# Tuning a minibinder against peptide deformylase

The target is peptide deformylase from Candidatus Cloacimonadota.

Target sequence: MIQKIRLFGDEVLRKIAEPISPDNPKTKQVVQDLLDTLAVNEEFALAAPQIGHSYRIFIINPIWIEDEDRRTPMVFINPELLEYEGEQFMLEGCLSIPEIYEKVKRAQIVKFRSQDLNGKWKNYTVRELFARAAQHENDHLDGILFVDRISTIRRKLLHGKLKKMASTTKNGVNVG

Starting binder: MKEKPVLKLNGRILRRIFRYYKKVGGNKEKFFDYLRENYQVSEEELELVFRQMKSLKEEMEELQ

This is the structural model for those sequences.
Amino acid sequence: MIQKIRLFGDEVLRKIAEPISPDNPKTKQVVQDLLDTLAVNEEFALAAPQIGHSYRIFIINPIWIEDEDRRTPMVFINPELLEYEGEQFMLEGCLSIPEIYEKVKRAQIVKFRSQDLNGKWKNYTVRELFARAAQHENDHLDGILFVDRISTIRRKLLHGKLKKMASTTKNGVNVG
Amino acid sequence: MKEKPVLKLNGRILRRIFRYYKKVGGNKEKFFDYLRENYQVSEEELELVFRQMKSLKEEMEELQ
């Protein structure tokens, strides 16, 4: 089911997400919600906390970038980032922090493992954009947002805007 | 003078530039000319984005 994107200031974005068994019926429900929500937002990746599910799951769907058809997206359950190599410094954005783009330093190459929907552990070595996405989405599982990783100067410049955004989110226009 | 958008690697822009990368067969100069013409981008960013597109194509083939 398509879910609401949780915005900066929402408590769920700051929680440490819980591991979950791929065999748990909730896991399939969360994965389906991620897939449905990502599809309508036309984005590269999405983490479960961004749709209100505090579980250690994220997806990457590089195939939607092509016009042909929707391929099976990559589902990562209980991911563990193991090794980091090199660095890259490029703009990042996030559905949970609309209209803000900042340069973030990330490892250029990441090795990680995670479970798939069948519960099988797989090992990955990803580079460049995939490595950036894996690091960004895994941060969501630890309650870390990309604005936590920008320079001190940029943090100062964004402070008021982010504080206002968080206040708007917490005060909610329509609570009932 | 028309304002060009900043080159943001969000999903929509990423889709557009990757399609062009593939259309020109990974030709570096044609891809750079396209980015310069359509986006606010530095020469350093051109190299980085080209590397990102090349890697994306290779990694997608590996994941099949």

All structures and binding effects here are computed estimates, untested at the bench.

## Round 1: F18R/R51H

In the starting design, our first incumbent, F18 rests against target I65, and R51 forms a salt bridge with target E128. With both swaps made, the binder is predicted to bind far worse.

The pose shifts. R18 reaches the target's W64 and I63 backbone, but H51 finds no steady partner, and binder E58 loses its bridge to target R127. Weakened charge pairing may contribute, though either swap could be responsible.

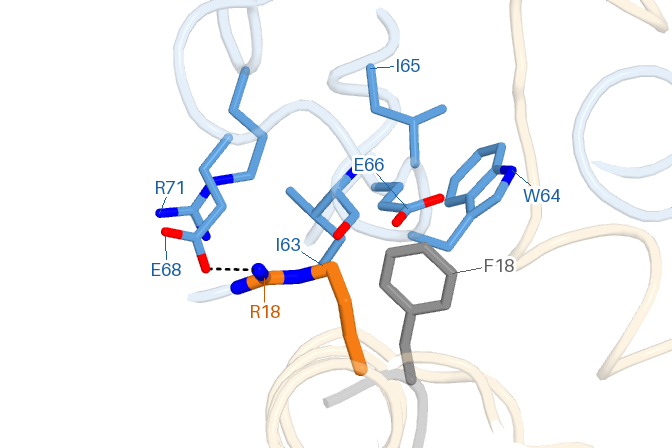
F18R near target I63, W64 and I65, with the old side chain gray, the new one orange and target residues blue. Only one of the repeated predictions is pictured each time, with dashes for its possible hydrogen bonds; the discussion ignores those that don't recur across predictions.

## Round 2: L7G/E62D

Binder L7, in a loop, grazes target L91, while E62 pairs with target R127. Per the model, these swaps probably impair recognition severely.

No reliable pose emerges. Glycine may loosen the loop, or the shorter aspartate may fall short of the arginine.

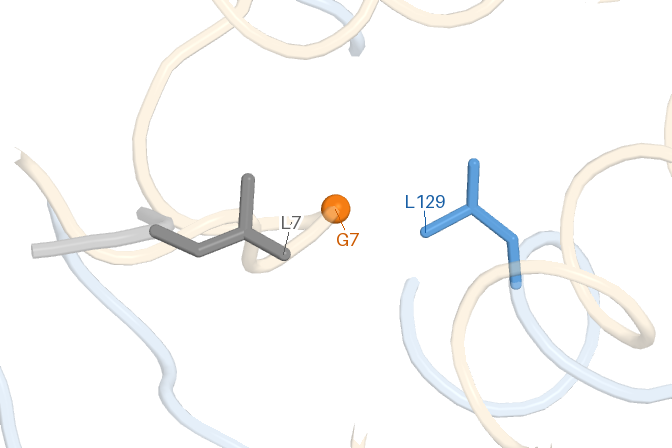
L7G near target L129, with the variant laid onto the incumbent's pose.

## Round 3: N10K/R19Y

Binder N10 brushes target E43 and Y101, and R19 forms a salt bridge with target D67. Given these swaps, the binder is expected to bind about as well as before.

K10 pairs with target E43 and lies against G93 and Y101, while Y19 has no lasting contact. One salt bridge may simply offset the other. The incumbent stays.

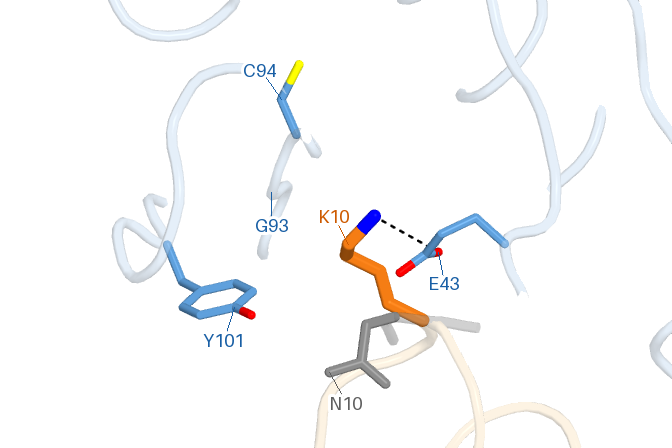
N10K beside target E43, G93 and Y101.

## Round 4: R15F/S55Y

R15, on the binder's first helix, lies against target W64 and I65. S55, on the third, touches target E128. Predicted binding after these swaps is much weaker.

F15 settles against target E42, E43, F44 and I63, and Y55 against R127 and E128. Meanwhile, binder F18 loses target I65 and binder E62 loses its bridge to R127. The new rings may gain their contacts at their neighbors' expense.

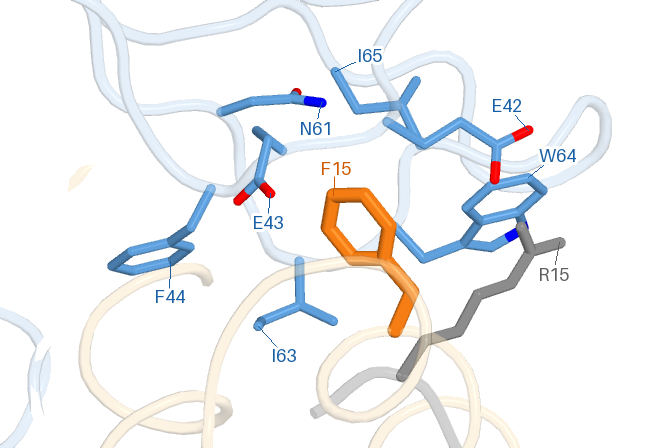
R15F among target E42, E43, F44, I63, W64 and I65.

## Round 5: R15D/S55D

The same binder residues, R15 by target W64 and I65 and S55 by target E128, now become aspartates. Swap them in and the modeled binder ends up far weaker.

It has no dependable pose. Both positions face acidic surroundings, so repulsion is plausible, but the uncharged rings also fared badly, so charge is unlikely to be the whole story.

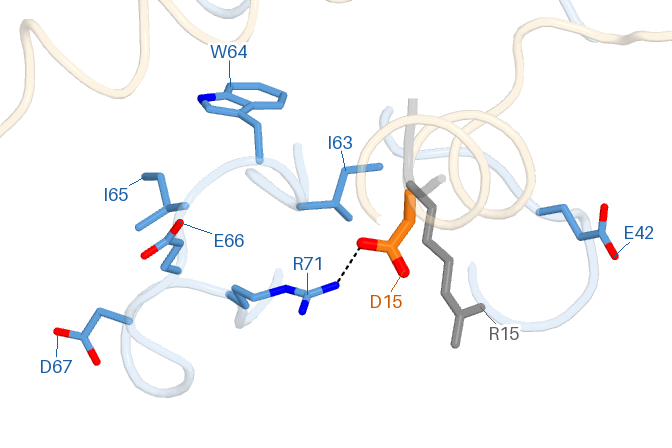
R15D near target E42, W64, I65, E66 and D67.

## Round 6: L9I/L14R

Binder L9 skims target M90, and L14 nestles against target F44 and L129. Binding-wise, this variant is predicted to be impaired.

I9 makes no steady contact. R14 keeps leucine's partners, but binder Q52 loses its hydrogen bonds to target E128 and the L129 backbone. A long, charged side chain probably suits this greasy patch poorly, although L9I may share the blame.

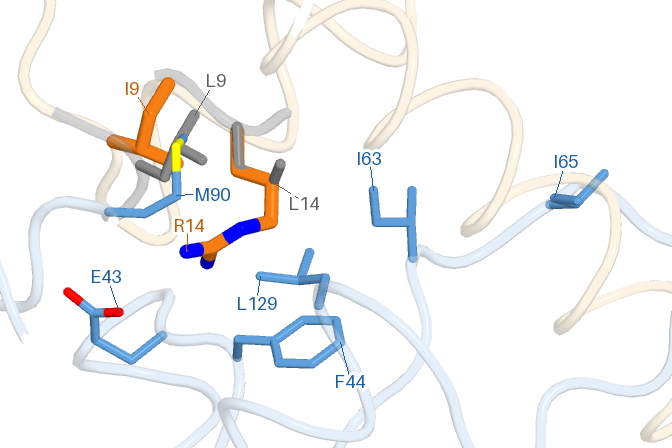
L9I/L14R near target F44, M90 and L129.

## Round 7: R51I/M60K

Binder R51 pairs with target E128, while M60 sits against target P62, I63, E66 and F130. If these swaps are made, the binder is expected to bind much worse.

The model cannot place it with confidence. Isoleucine cannot keep the salt bridge, and lysine brings charge to a mostly nonpolar patch. Either could be costly.

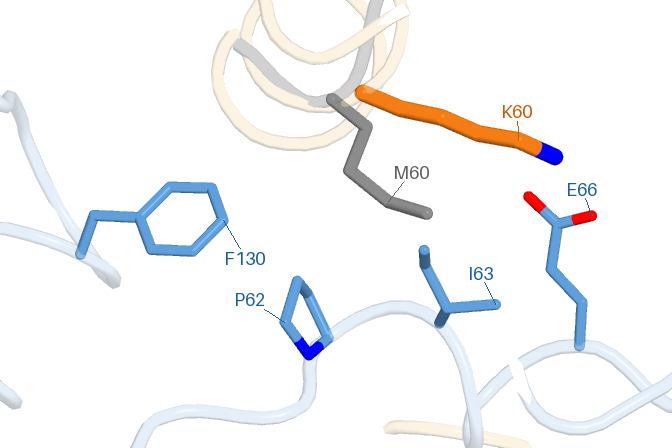
M60K near target P62, I63, E66 and F130, with the variant laid onto the incumbent's pose.

## Round 8: S55K

Binder S55, next to target E128, now changes alone. The model suggests that S55K greatly impairs recognition.

Although lysine could in principle pair with that glutamate, no convincing pose appears. Tyrosine and aspartate here also came with large drops, albeit alongside other swaps, so this spot may only have room for a small side chain.

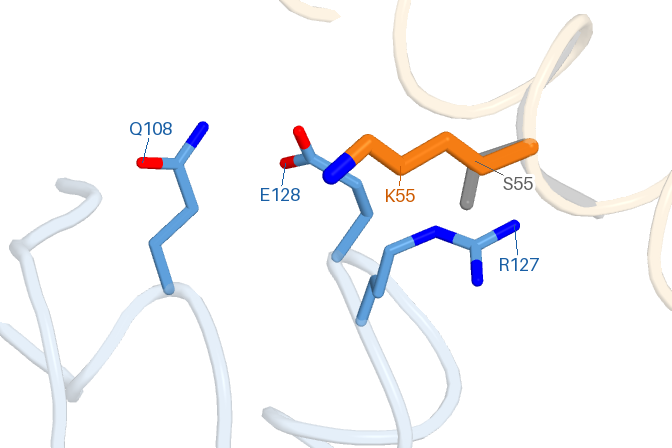
S55K near target R127 and E128, with the variant laid onto the incumbent's pose.

## Round 9: L48W/M60I

Binder L48 touches target M90, and M60 lies on the patch around target P62 and F130. With these swaps, the binder is predicted to bind better, and this becomes the incumbent.

The pose shifts: W48 stays on target M90, binder I60 meets target I65, and binder L14 and F18 pick up target W64. A broad ring and a compact, branched side chain may fit these nonpolar surfaces better, but their contributions cannot be separated.

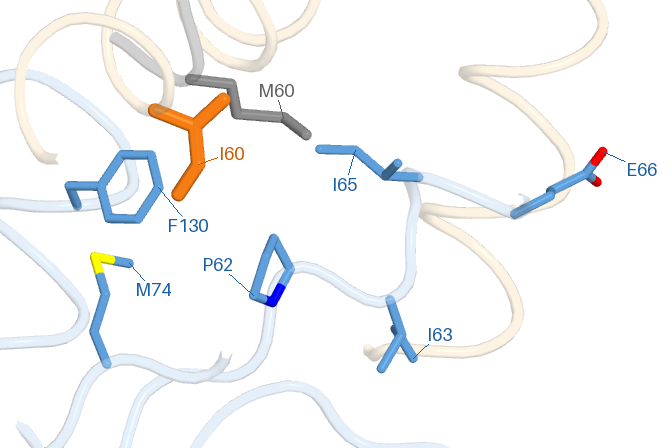
M60I near target P62, I65 and F130.

## Round 10: L56V

In the new incumbent, L56 contacts target W64 and L129. Computed binding after L56V is about the same.

The pose moves again, putting V56 on target I65. Binder W48 gains target L129, while R15 lets go of target W64. The smaller hydrophobic residue seems to be accommodated through trade-offs, and leucine stays.

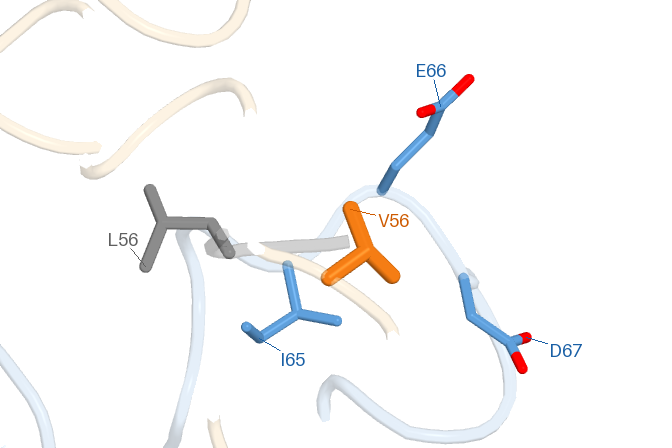
L56V near target I65, E66 and D67, with the old binder laid onto the new pose.

## Round 11: K8F/F18Y

K8, in the binder's early loop, leans on target Y101, and F18 on target W64. Swap in both and the result is a stronger predicted binder, which takes over as incumbent.

F8 spreads across target L91, E92, G93 and Y101, binder L9 gains target L129, and Y18 remains on W64. Broader packing by the loop is a plausible reason, though F18Y may help too.

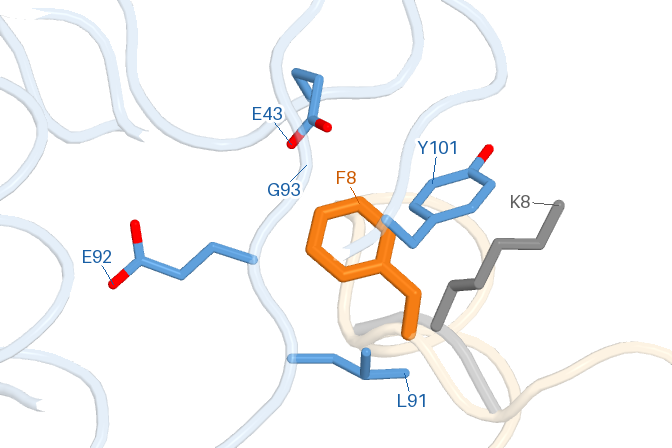
K8F beside target L91, E92, G93 and Y101.

## Round 12: L9N

Binder L9 now rests on target L129. For binding, the L9N variant is modeled as worse.

N9 only grazes target E43, F44, L91 and L129. A polar amide is probably a poor substitute on this nonpolar surface. Isoleucine's lack of steady contact in round 6 hints that shape matters too.

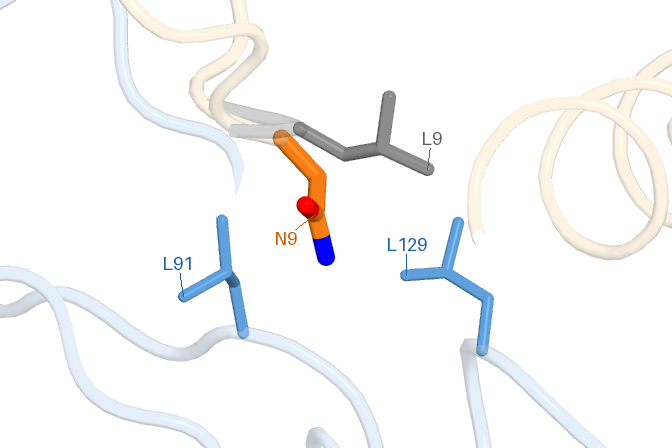
L9N near target L91 and L129.

## Round 13: R51Y/Q52Y

Binder R51 bridges to target E128, and Q52 hydrogen-bonds to E128 and the L129 backbone. If both become tyrosine, the binder is predicted to bind worse.

Y51 hardly reaches target E128, and Y52 bonds to target Q88 and R132 instead. Binder L9 loses target L129, and W48 its hydrogen bond to Q88. The original polar contacts appear more valuable. Every variant lacking R51 has fallen behind, though each carried another swap.

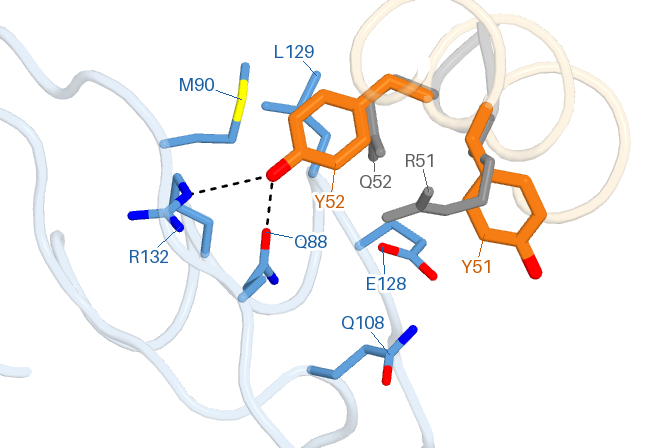
R51Y/Q52Y near target Q88, E128, L129 and R132.

## Round 14: E59Q

Binder E59 touches target F130 and engages R127 through a salt bridge and a bond to its backbone. According to the model, E59Q probably enhances recognition, making it the incumbent.

Q59 lies along target R127, E128 and F130 and hydrogen-bonds to the backbone of L129 and F130, while binder E62 now pairs with R127. A neutral amide can donate as well as accept hydrogen bonds, and may tuck in beside target E128 more easily than an acid.

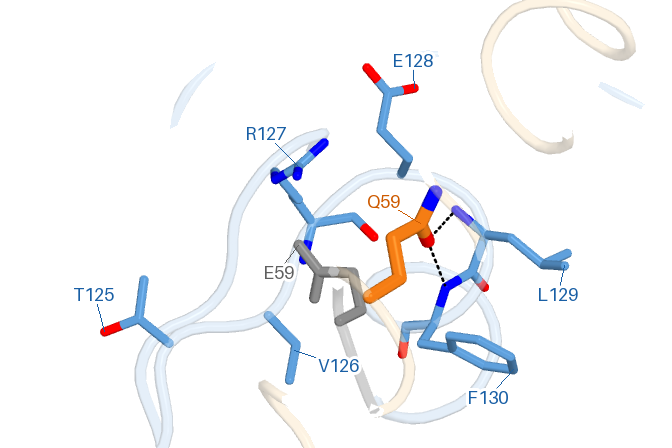
E59Q beside target R127, E128, L129 and F130.

## Round 15: F8Y/R12K

Binder F8 covers target E92, G93 and Y101, and R12 meets target E42, including through a backbone hydrogen bond. Given these swaps, the binder is expected to bind much as it does now.

Y8 adds hydrogen bonds to target E43 and the G93 backbone, and K12 a salt bridge to E42, but binder G11 loses its bond to E43. The gains and the loss may cancel, and the incumbent holds.

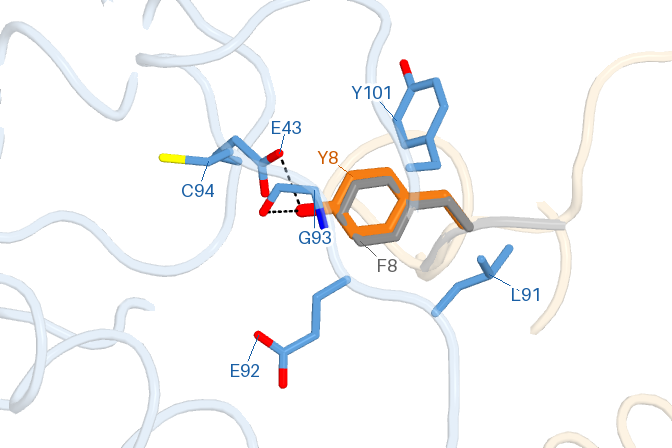
F8Y beside target E43, E92, G93 and Y101.

## Round 16: L14F

Binder L14 sits among target F44, I65 and L129. Predicted binding after L14F is weaker.

F14 keeps target I65 and L129 but loses F44, and binder L9 slips off L129. Together with the arginine in round 6, this suggests a site that fits leucine better than the larger residues tried.

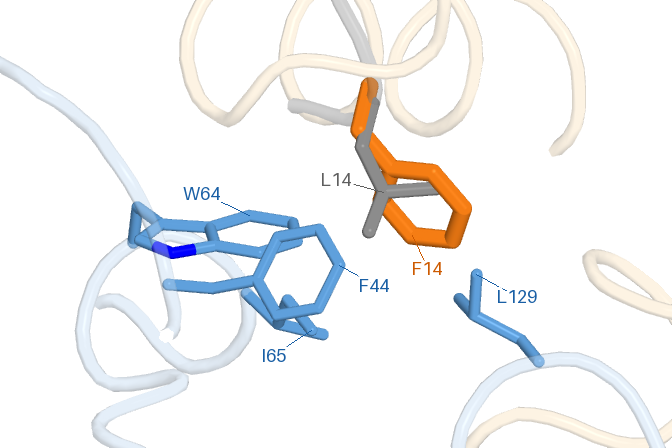
L14F among target F44, I65 and L129.

## What this target wants

The best design comes from round 14 and carries K8F/F18Y/L48W/E59Q/M60I. It is predicted to bind far better than the start, with a confidently modeled interface.

Final binder: MKEKPVLFLNGRILRRIYRYYKKVGGNKEKFFDYLRENYQVSEEELEWVFRQMKSLKEQIEELQ

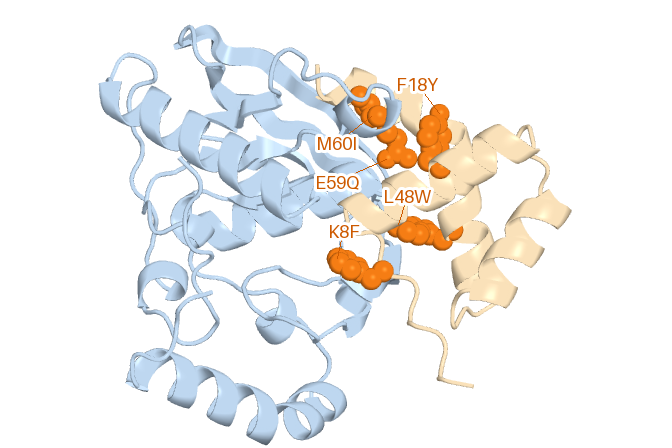
The final complex, with the target pale blue, the binder pale orange and the changed side chains as orange spheres.

The predictions favor a nonpolar center, with leucines at binder positions 9 and 14 against target L129, and L14 also reaching F44 and I65. Binder L56, I60 and L63 gather around target F130, with valine tolerated at 56. Aromatic rings suit binder position 8 by target Y101, 18 by target I65 and 48 by target M90, although these, like isoleucine at 60, arrived in paired swaps.

Along target R127 to F130, the predictions favor precise polar contacts from the binder: arginine at 51 for E128, glutamines at 52 and 59 for the backbone, and glutamates at 58 and 62 for R127.

They argue against enlarging binder S55 or L14, or making L9 polar. On less direct evidence, they also discourage replacing binder R15 or R51, or putting a charge at 18 or 60. Extra contacts alone do not reliably improve predicted binding, especially when they displace existing ones.